# A minibinder at the tryptophan loop of a lysine methyltransferase

A tryptophan stands out at this site, its broad indole ring set in a loop among acidic residues. Nearby are a short strand and a helix bearing several glutamates. The target is a lysine methyltransferase, and the binder has 67 residues, with an arginine-rich leading loop followed by three helices. Every structure and outcome here is computed, and none has been confirmed by experiment.

Target sequence: MTNYILKKTSDKGTGVFATRDIRKNELIFQVNLNKFIKYTPEQLEQAVRENPELNGDHSNYAGWGKYVIEETPAAYMNHSCDPNCYFKMKSISVYSVYSLRNIKRGEELTHDYTACSIDQFDGNETWVLDCNCGSENCRGKVTGDFFKMPKQWQVKYYQYLPPSIRRKYRNKFKFRSKN

Starting binder: KQSKYTRRRPNNIYYYYLKKAAKELGIEDLFNYKLSDEDKKKLLDAAKKRFPNVPEETLKSMIDFFQ

Each step applies three swaps to the current lead, initially the starting binder, so its outcome belongs to the three together. Swaps always name binder residues.

## The leading loop and first helix

Introduce Arg8 to Gly, Tyr17 to Phe and Lys19 to Asn, and what you get is a steep decline in predicted binding. In the lead, Arg8 hydrogen-bonds to the backbone of target Ala75, Tyr17 bonds to target Pro41, Glu42 and Glu45, and Lys19 grazes target Glu125. The variant cannot be placed reliably, so its contacts are unknown.

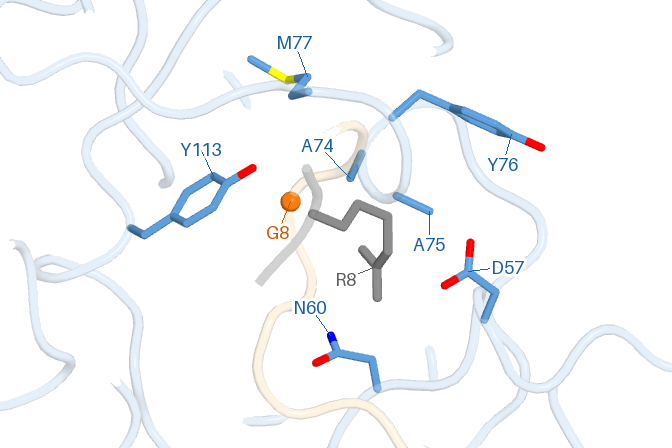
Arg8 to Gly near target Asp57, Ala75 and Tyr113, with the old side chain gray, the new one orange and target residues blue. Dashes in these pictures mark polar contacts in a single prediction; a bond that most other predictions lack is treated as absent in the text.

Incorporating Arg8 to Gly, Asn11 to Gly and Tyr17 to Phe is expected to reduce affinity sharply. Binder Asn11 only brushes the target, and again no dependable arrangement emerges. Losing Arg8, common to both steps, may loosen the loop, but it is never tested alone.

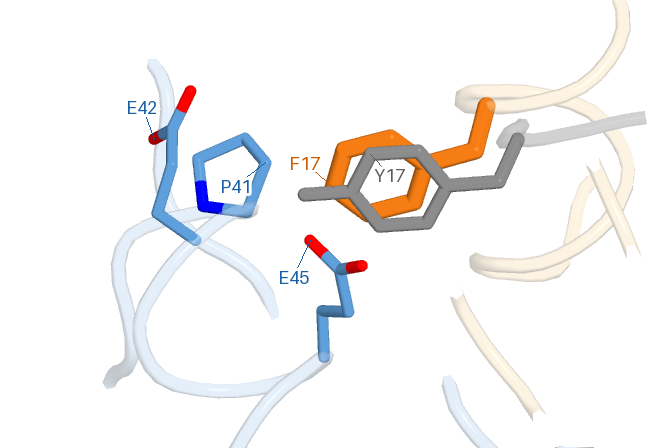
Tyr17 to Phe beside target Pro41, Glu42 and Glu45.

The variant with Lys4 to Asp, Tyr5 to Lys and Lys19 to Glu shows a large loss in computed affinity. All three original residues make only glancing contact, and the variant's placement is uncertain, so contacts explain little. Two new carboxylates may be unwelcome near an acidic surface.

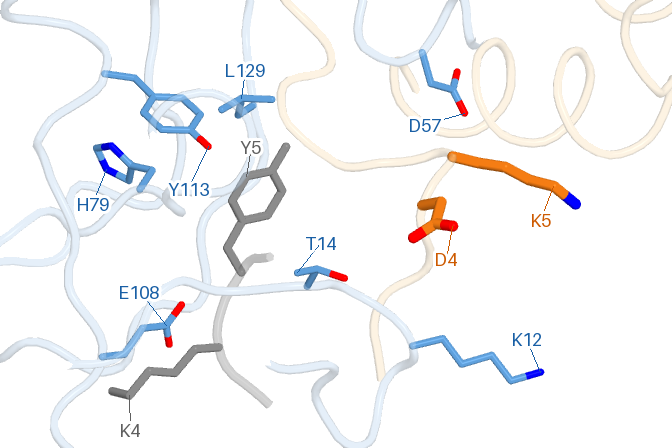
Tyr5 to Lys and Lys4 to Asp, overlaid on the earlier design's pose, near target His79, Glu108 and Tyr113.

Relative to the current lead, Arg9 to Met, Pro10 to Glu and Phe65 to Met seem to strongly disfavor the modelled complex. The originals rest against target Tyr113, Trp127 and Leu129, respectively, and no clear fit replaces those contacts. Plausibly, a flexible, charged glutamate suits the indole less well than proline's ring does.

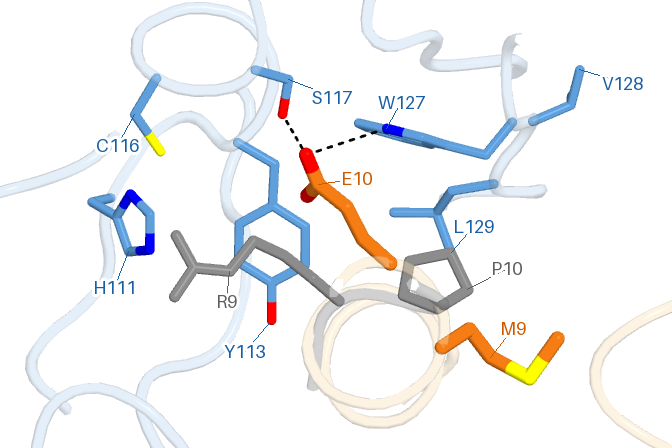
Pro10 to Glu and Arg9 to Met near target Tyr113, Trp127 and Leu129.

Introduce Thr6 to Gly, Asn12 to Leu and Tyr17 to Phe, and predicted binding falls a long way. In the lead, Thr6 meets target Asn78 and Asn12 lies against target Asp57 and Ser59. Leucine cannot hydrogen-bond through its side chain to such polar neighbors, a possible cause that the unresolved complex cannot confirm.

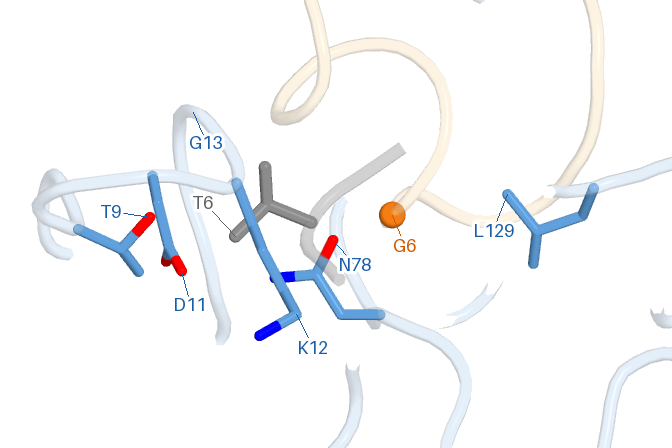
Thr6 to Gly near target Asp11, Lys12 and Asn78.

Incorporating Tyr5 to Gln, Thr6 to Asn and Asn12 to Phe greatly reduces modelled affinity. These swaps alter the residues facing target Asn78, Asp57 and Ser59, and the binder finds no convincing position. A hydrophobic residue at binder position 12 is again a suspect.

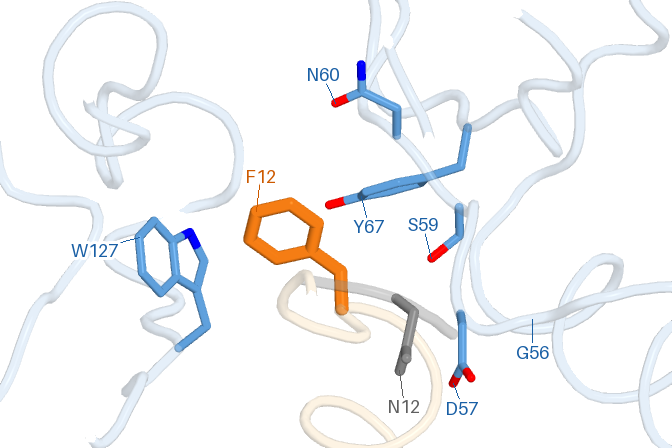
Asn12 to Phe among target Asp57, Ser59, Tyr67 and Trp127.

## Around the tryptophan loop

Asn11 to Gly, Phe31 to Leu and Phe65 to Ser, assessed together against the target, give a gain in predicted affinity. This becomes the current lead. Gly11 stays in light contact, while Leu31 meets target Thr126 in place of Trp127 and Val128. Where Phe65 leaned on target Leu129, Ser65 hydrogen-bonds to the backbone of target Val128 and, through its own backbone, to target Lys141.

The binder also shifts. Its Phe66 reaches target Thr126 and Trp127, and its Arg9 leaves target Tyr113 for a salt bridge with Glu70. My reading is that smaller side chains make room for this new seating.

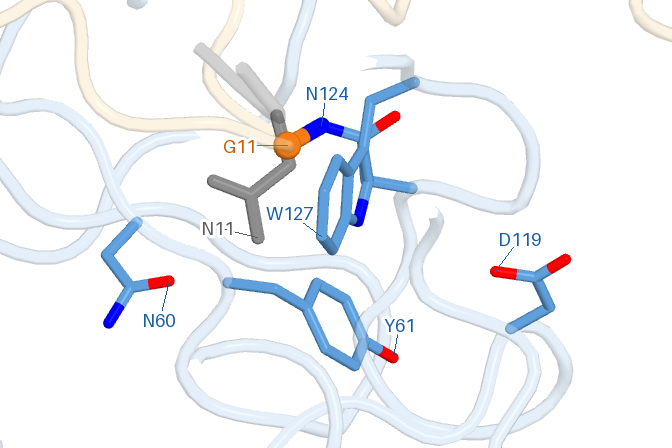
Asn11 to Gly near target Asn60, Asp119 and Trp127.

Against this new lead, Arg9 to Lys, Tyr15 to Phe and Tyr16 to Gln are predicted to disfavor the complex heavily. The lead's Tyr15 lies on target Trp127, and its Tyr16 on target Pro41 and Tyr67. No trustworthy pose survives. Lysine may reach target Glu70 less well than arginine, and glutamine offers no ring for packing.

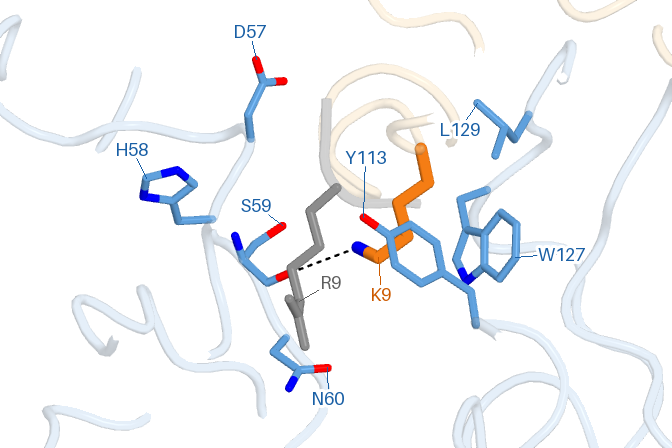
Arg9 to Lys near target His58, Asn60 and Tyr113.

Introduce Ile13 to Val, Tyr15 to Met and Lys19 to Arg, and you get a decline in computed binding. Val13 keeps target Leu44 and Ser59 and finds other neighbors, but loses Pro41. Met15 still touches target Trp127, and Arg19 adds a backbone bond at target Glu125. The cost may lie in the accompanying shift: binder Arg9 gains hydrogen bonds but loses its salt bridge, and binder Pro10 leaves target Tyr113 and Trp127.

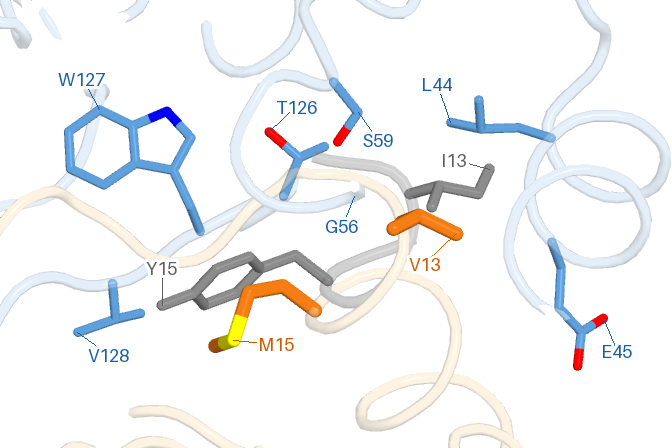
Ile13 to Val and Tyr15 to Met with target Leu44, Ser59 and Trp127.

## From the leading loop to the target helix

Incorporating Ser3 to Gln, Arg7 to Gln and Tyr17 to Lys cuts expected affinity severely. In the lead, Ser3 has no consistent partner, Arg7 touches target Asn78, and Tyr17 covers target Pro41 and Glu45. The variant's position is undetermined, though losing a ring against that helix is a plausible penalty.

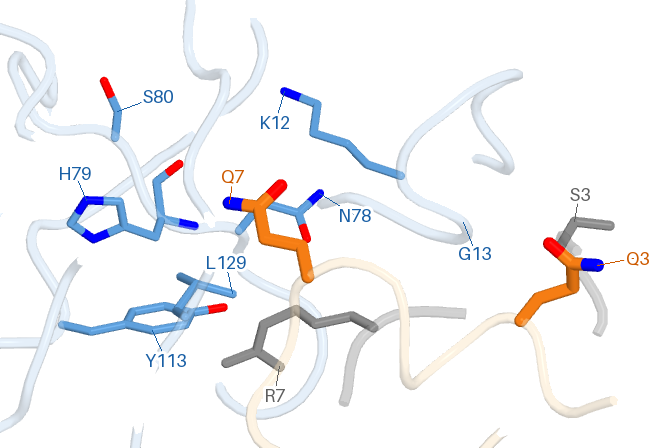
Arg7 to Gln and Ser3 to Gln, overlaid on the earlier design's pose, near target Asn78, His79 and Tyr113.

The variant carrying Arg7 to Val, Gly11 to Glu and Gln67 to Glu shows a large predicted loss in affinity. Binder Gly11 skims target Ser59, Tyr67 and Trp127, and binder Gln67 just reaches target Lys141. Without a reliable structure, I can only suggest crowding at position 11 or repulsion from the added negative charge.

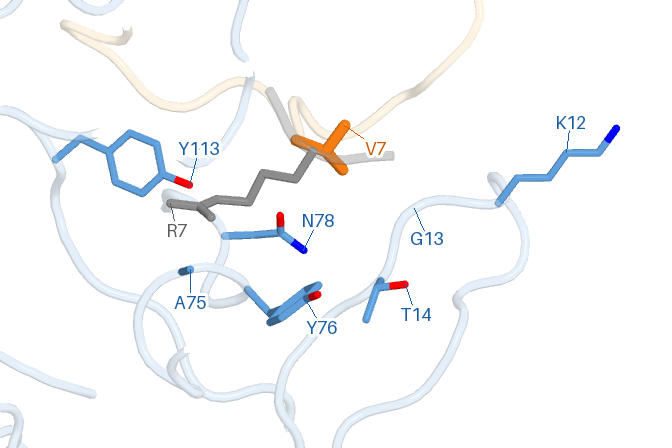
Arg7 to Val near target Ala75, Asn78 and Tyr113.

Relative to the current lead, Ile13 to Leu, Tyr15 to Leu and Tyr16 to Arg make the computed complex far less favorable. Binder Ile13 normally nestles among target Pro41, Leu44 and Ser59, but this variant has no settled fit. Moving a branch point while removing two rings probably spoils the shape of the helix face.

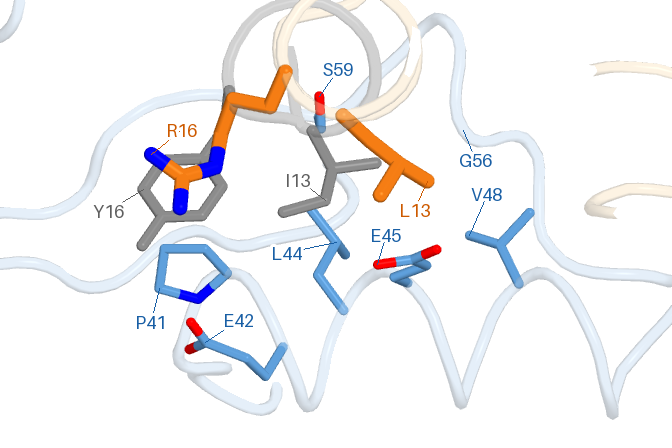
Ile13 to Leu and Tyr16 to Arg facing target Pro41, Leu44 and Ser59.

Introduce Thr6 to His, Arg7 to Lys and Ile13 to Tyr, and modelled binding drops steeply. Binder Thr6 and Arg7 make modest contacts, so I suspect tyrosine is too bulky for the space by target Leu44. The placement is too uncertain to check.

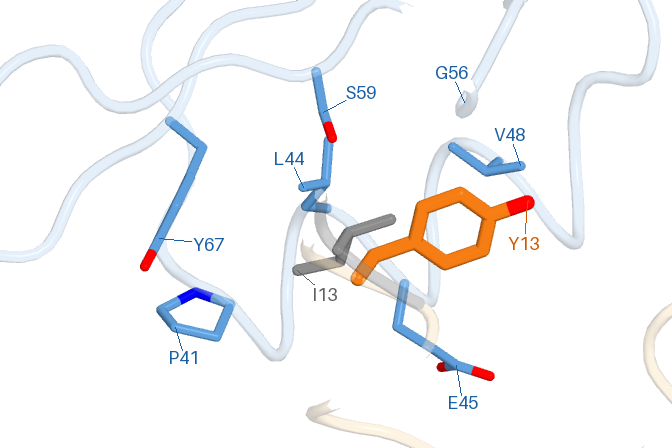
Ile13 to Tyr among target Pro41, Leu44, Ser59 and Tyr67.

Incorporating Arg9 to His, Pro10 to Met and Arg50 to Phe is predicted to reduce affinity. His9 touches target Trp127 with no bridge to Glu70, and Met10 gives up target Tyr113 and Trp127 to graze Asp57. Phe50 stays beside target Glu45 but cannot pair with its charge. New backbone bonds from binder Gly11 and Asn12 apparently do not compensate.

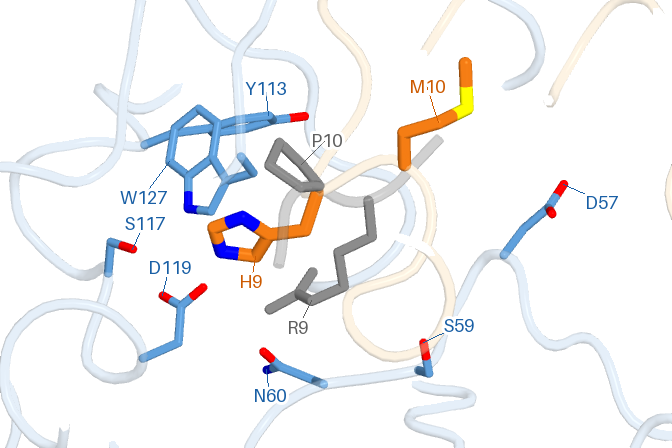
Arg9 to His and Pro10 to Met near target Asp57, Tyr113 and Trp127.

Ile13 to Val, Tyr17 to Asn and Arg50 to Gln, taken together, bring a large loss in computed affinity. Val13 loses target Pro41 and Ser59, Asn17 retains only target Glu45, and Gln50 touches that glutamate without a salt bridge. The binder moves and its Arg9 parts from target Glu70, suggesting that a looser hold on the helix also unsettles the loop.

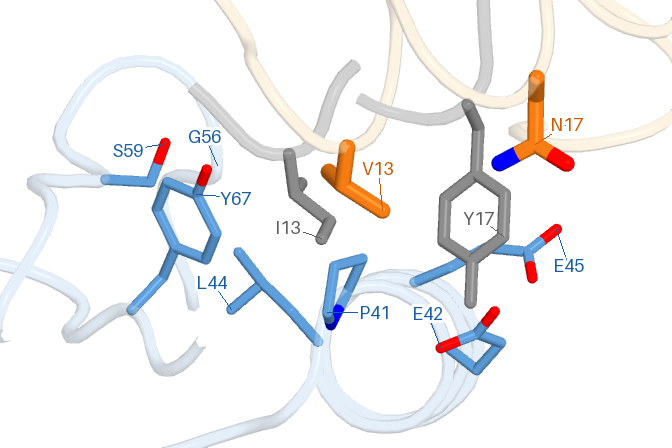
Ile13 to Val and Tyr17 to Asn beside target Pro41, Leu44 and Glu45.

Relative to the current lead, Asn12 to Lys, Tyr17 to Phe and Lys19 to Asn seem to favor the predicted complex, and all three are kept. Asn12 bonded to the backbone of target Asp57. Lys12 instead bonds to target Ser59 through its backbone, lies along Asn60, Tyr67 and Trp127, and forms a salt bridge with Asp119. A long aliphatic stem with a positive tip plausibly suits aromatic rings beside an acid.

Phe17 loses the tyrosine's hydrogen bonds but stays against the target helix, so the hydroxyl looks dispensable here, despite three earlier losses that included this swap. Asn19 trades contact with target Glu125 for a bond to the Thr126 backbone. Binder Lys4 gains a backbone bond with target Cys133, while binder Ser65 loses its bond to target Val128.

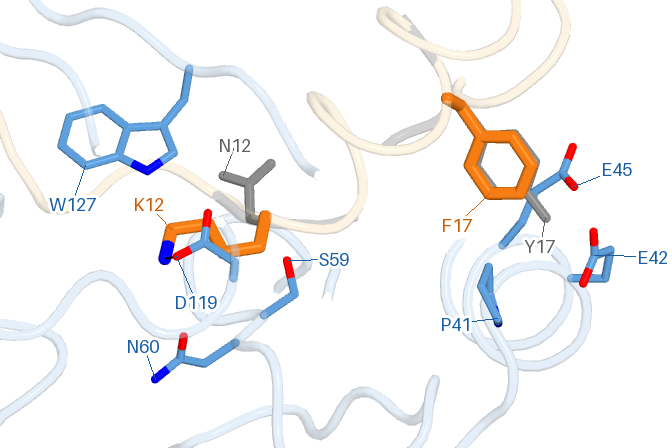
Asn12 to Lys and Tyr17 to Phe with target Pro41, Glu45, Asp119 and Trp127.

## The whole interface

The best design carries Asn11 to Gly, Asn12 to Lys, Tyr17 to Phe, Lys19 to Asn, Phe31 to Leu and Phe65 to Ser. Its predicted binding is far better than the starting binder's, and its interface is modelled with confidence.

Final binder: KQSKYTRRRPGKIYYYFLNKAAKELGIEDLLNYKLSDEDKKKLLDAAKKRFPNVPEETLKSMIDSFQ

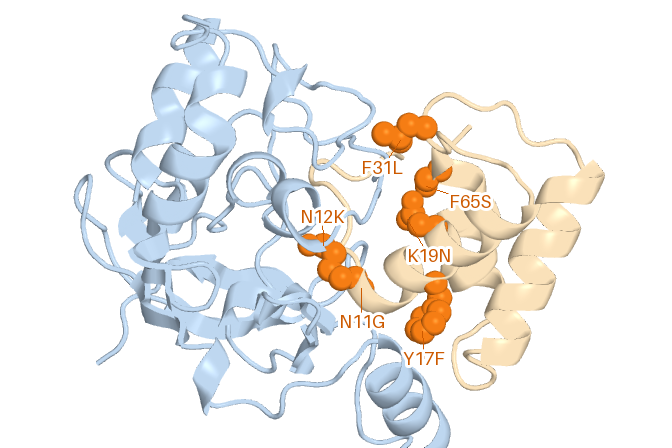
The whole final complex, with the target pale blue, the binder pale orange and side chains that differ from the start as orange spheres.

With the caution that no swap is tested singly, the predictions favor long, positive side chains facing the target's acids. Binder Arg8, Arg9, Lys12 and Arg50 pair with target Asp57, Glu70, Asp119 and Glu45, respectively. Around target Trp127, they favor the rings of binder Pro10, Tyr15 and Phe66, along with glycine at binder position 11, leucine at 31, and small hydrogen-bonding residues at 19 and 65. Against the target helix, they favor isoleucine at binder position 13 and aromatic rings at 16 and 17.

The changes to avoid are those seen only in variants with weaker predicted binding: adding acidic residues, replacing the binder's arginines, Pro10 or Ile13, putting a hydrophobic residue at position 12, and removing the rings at positions 15 to 17.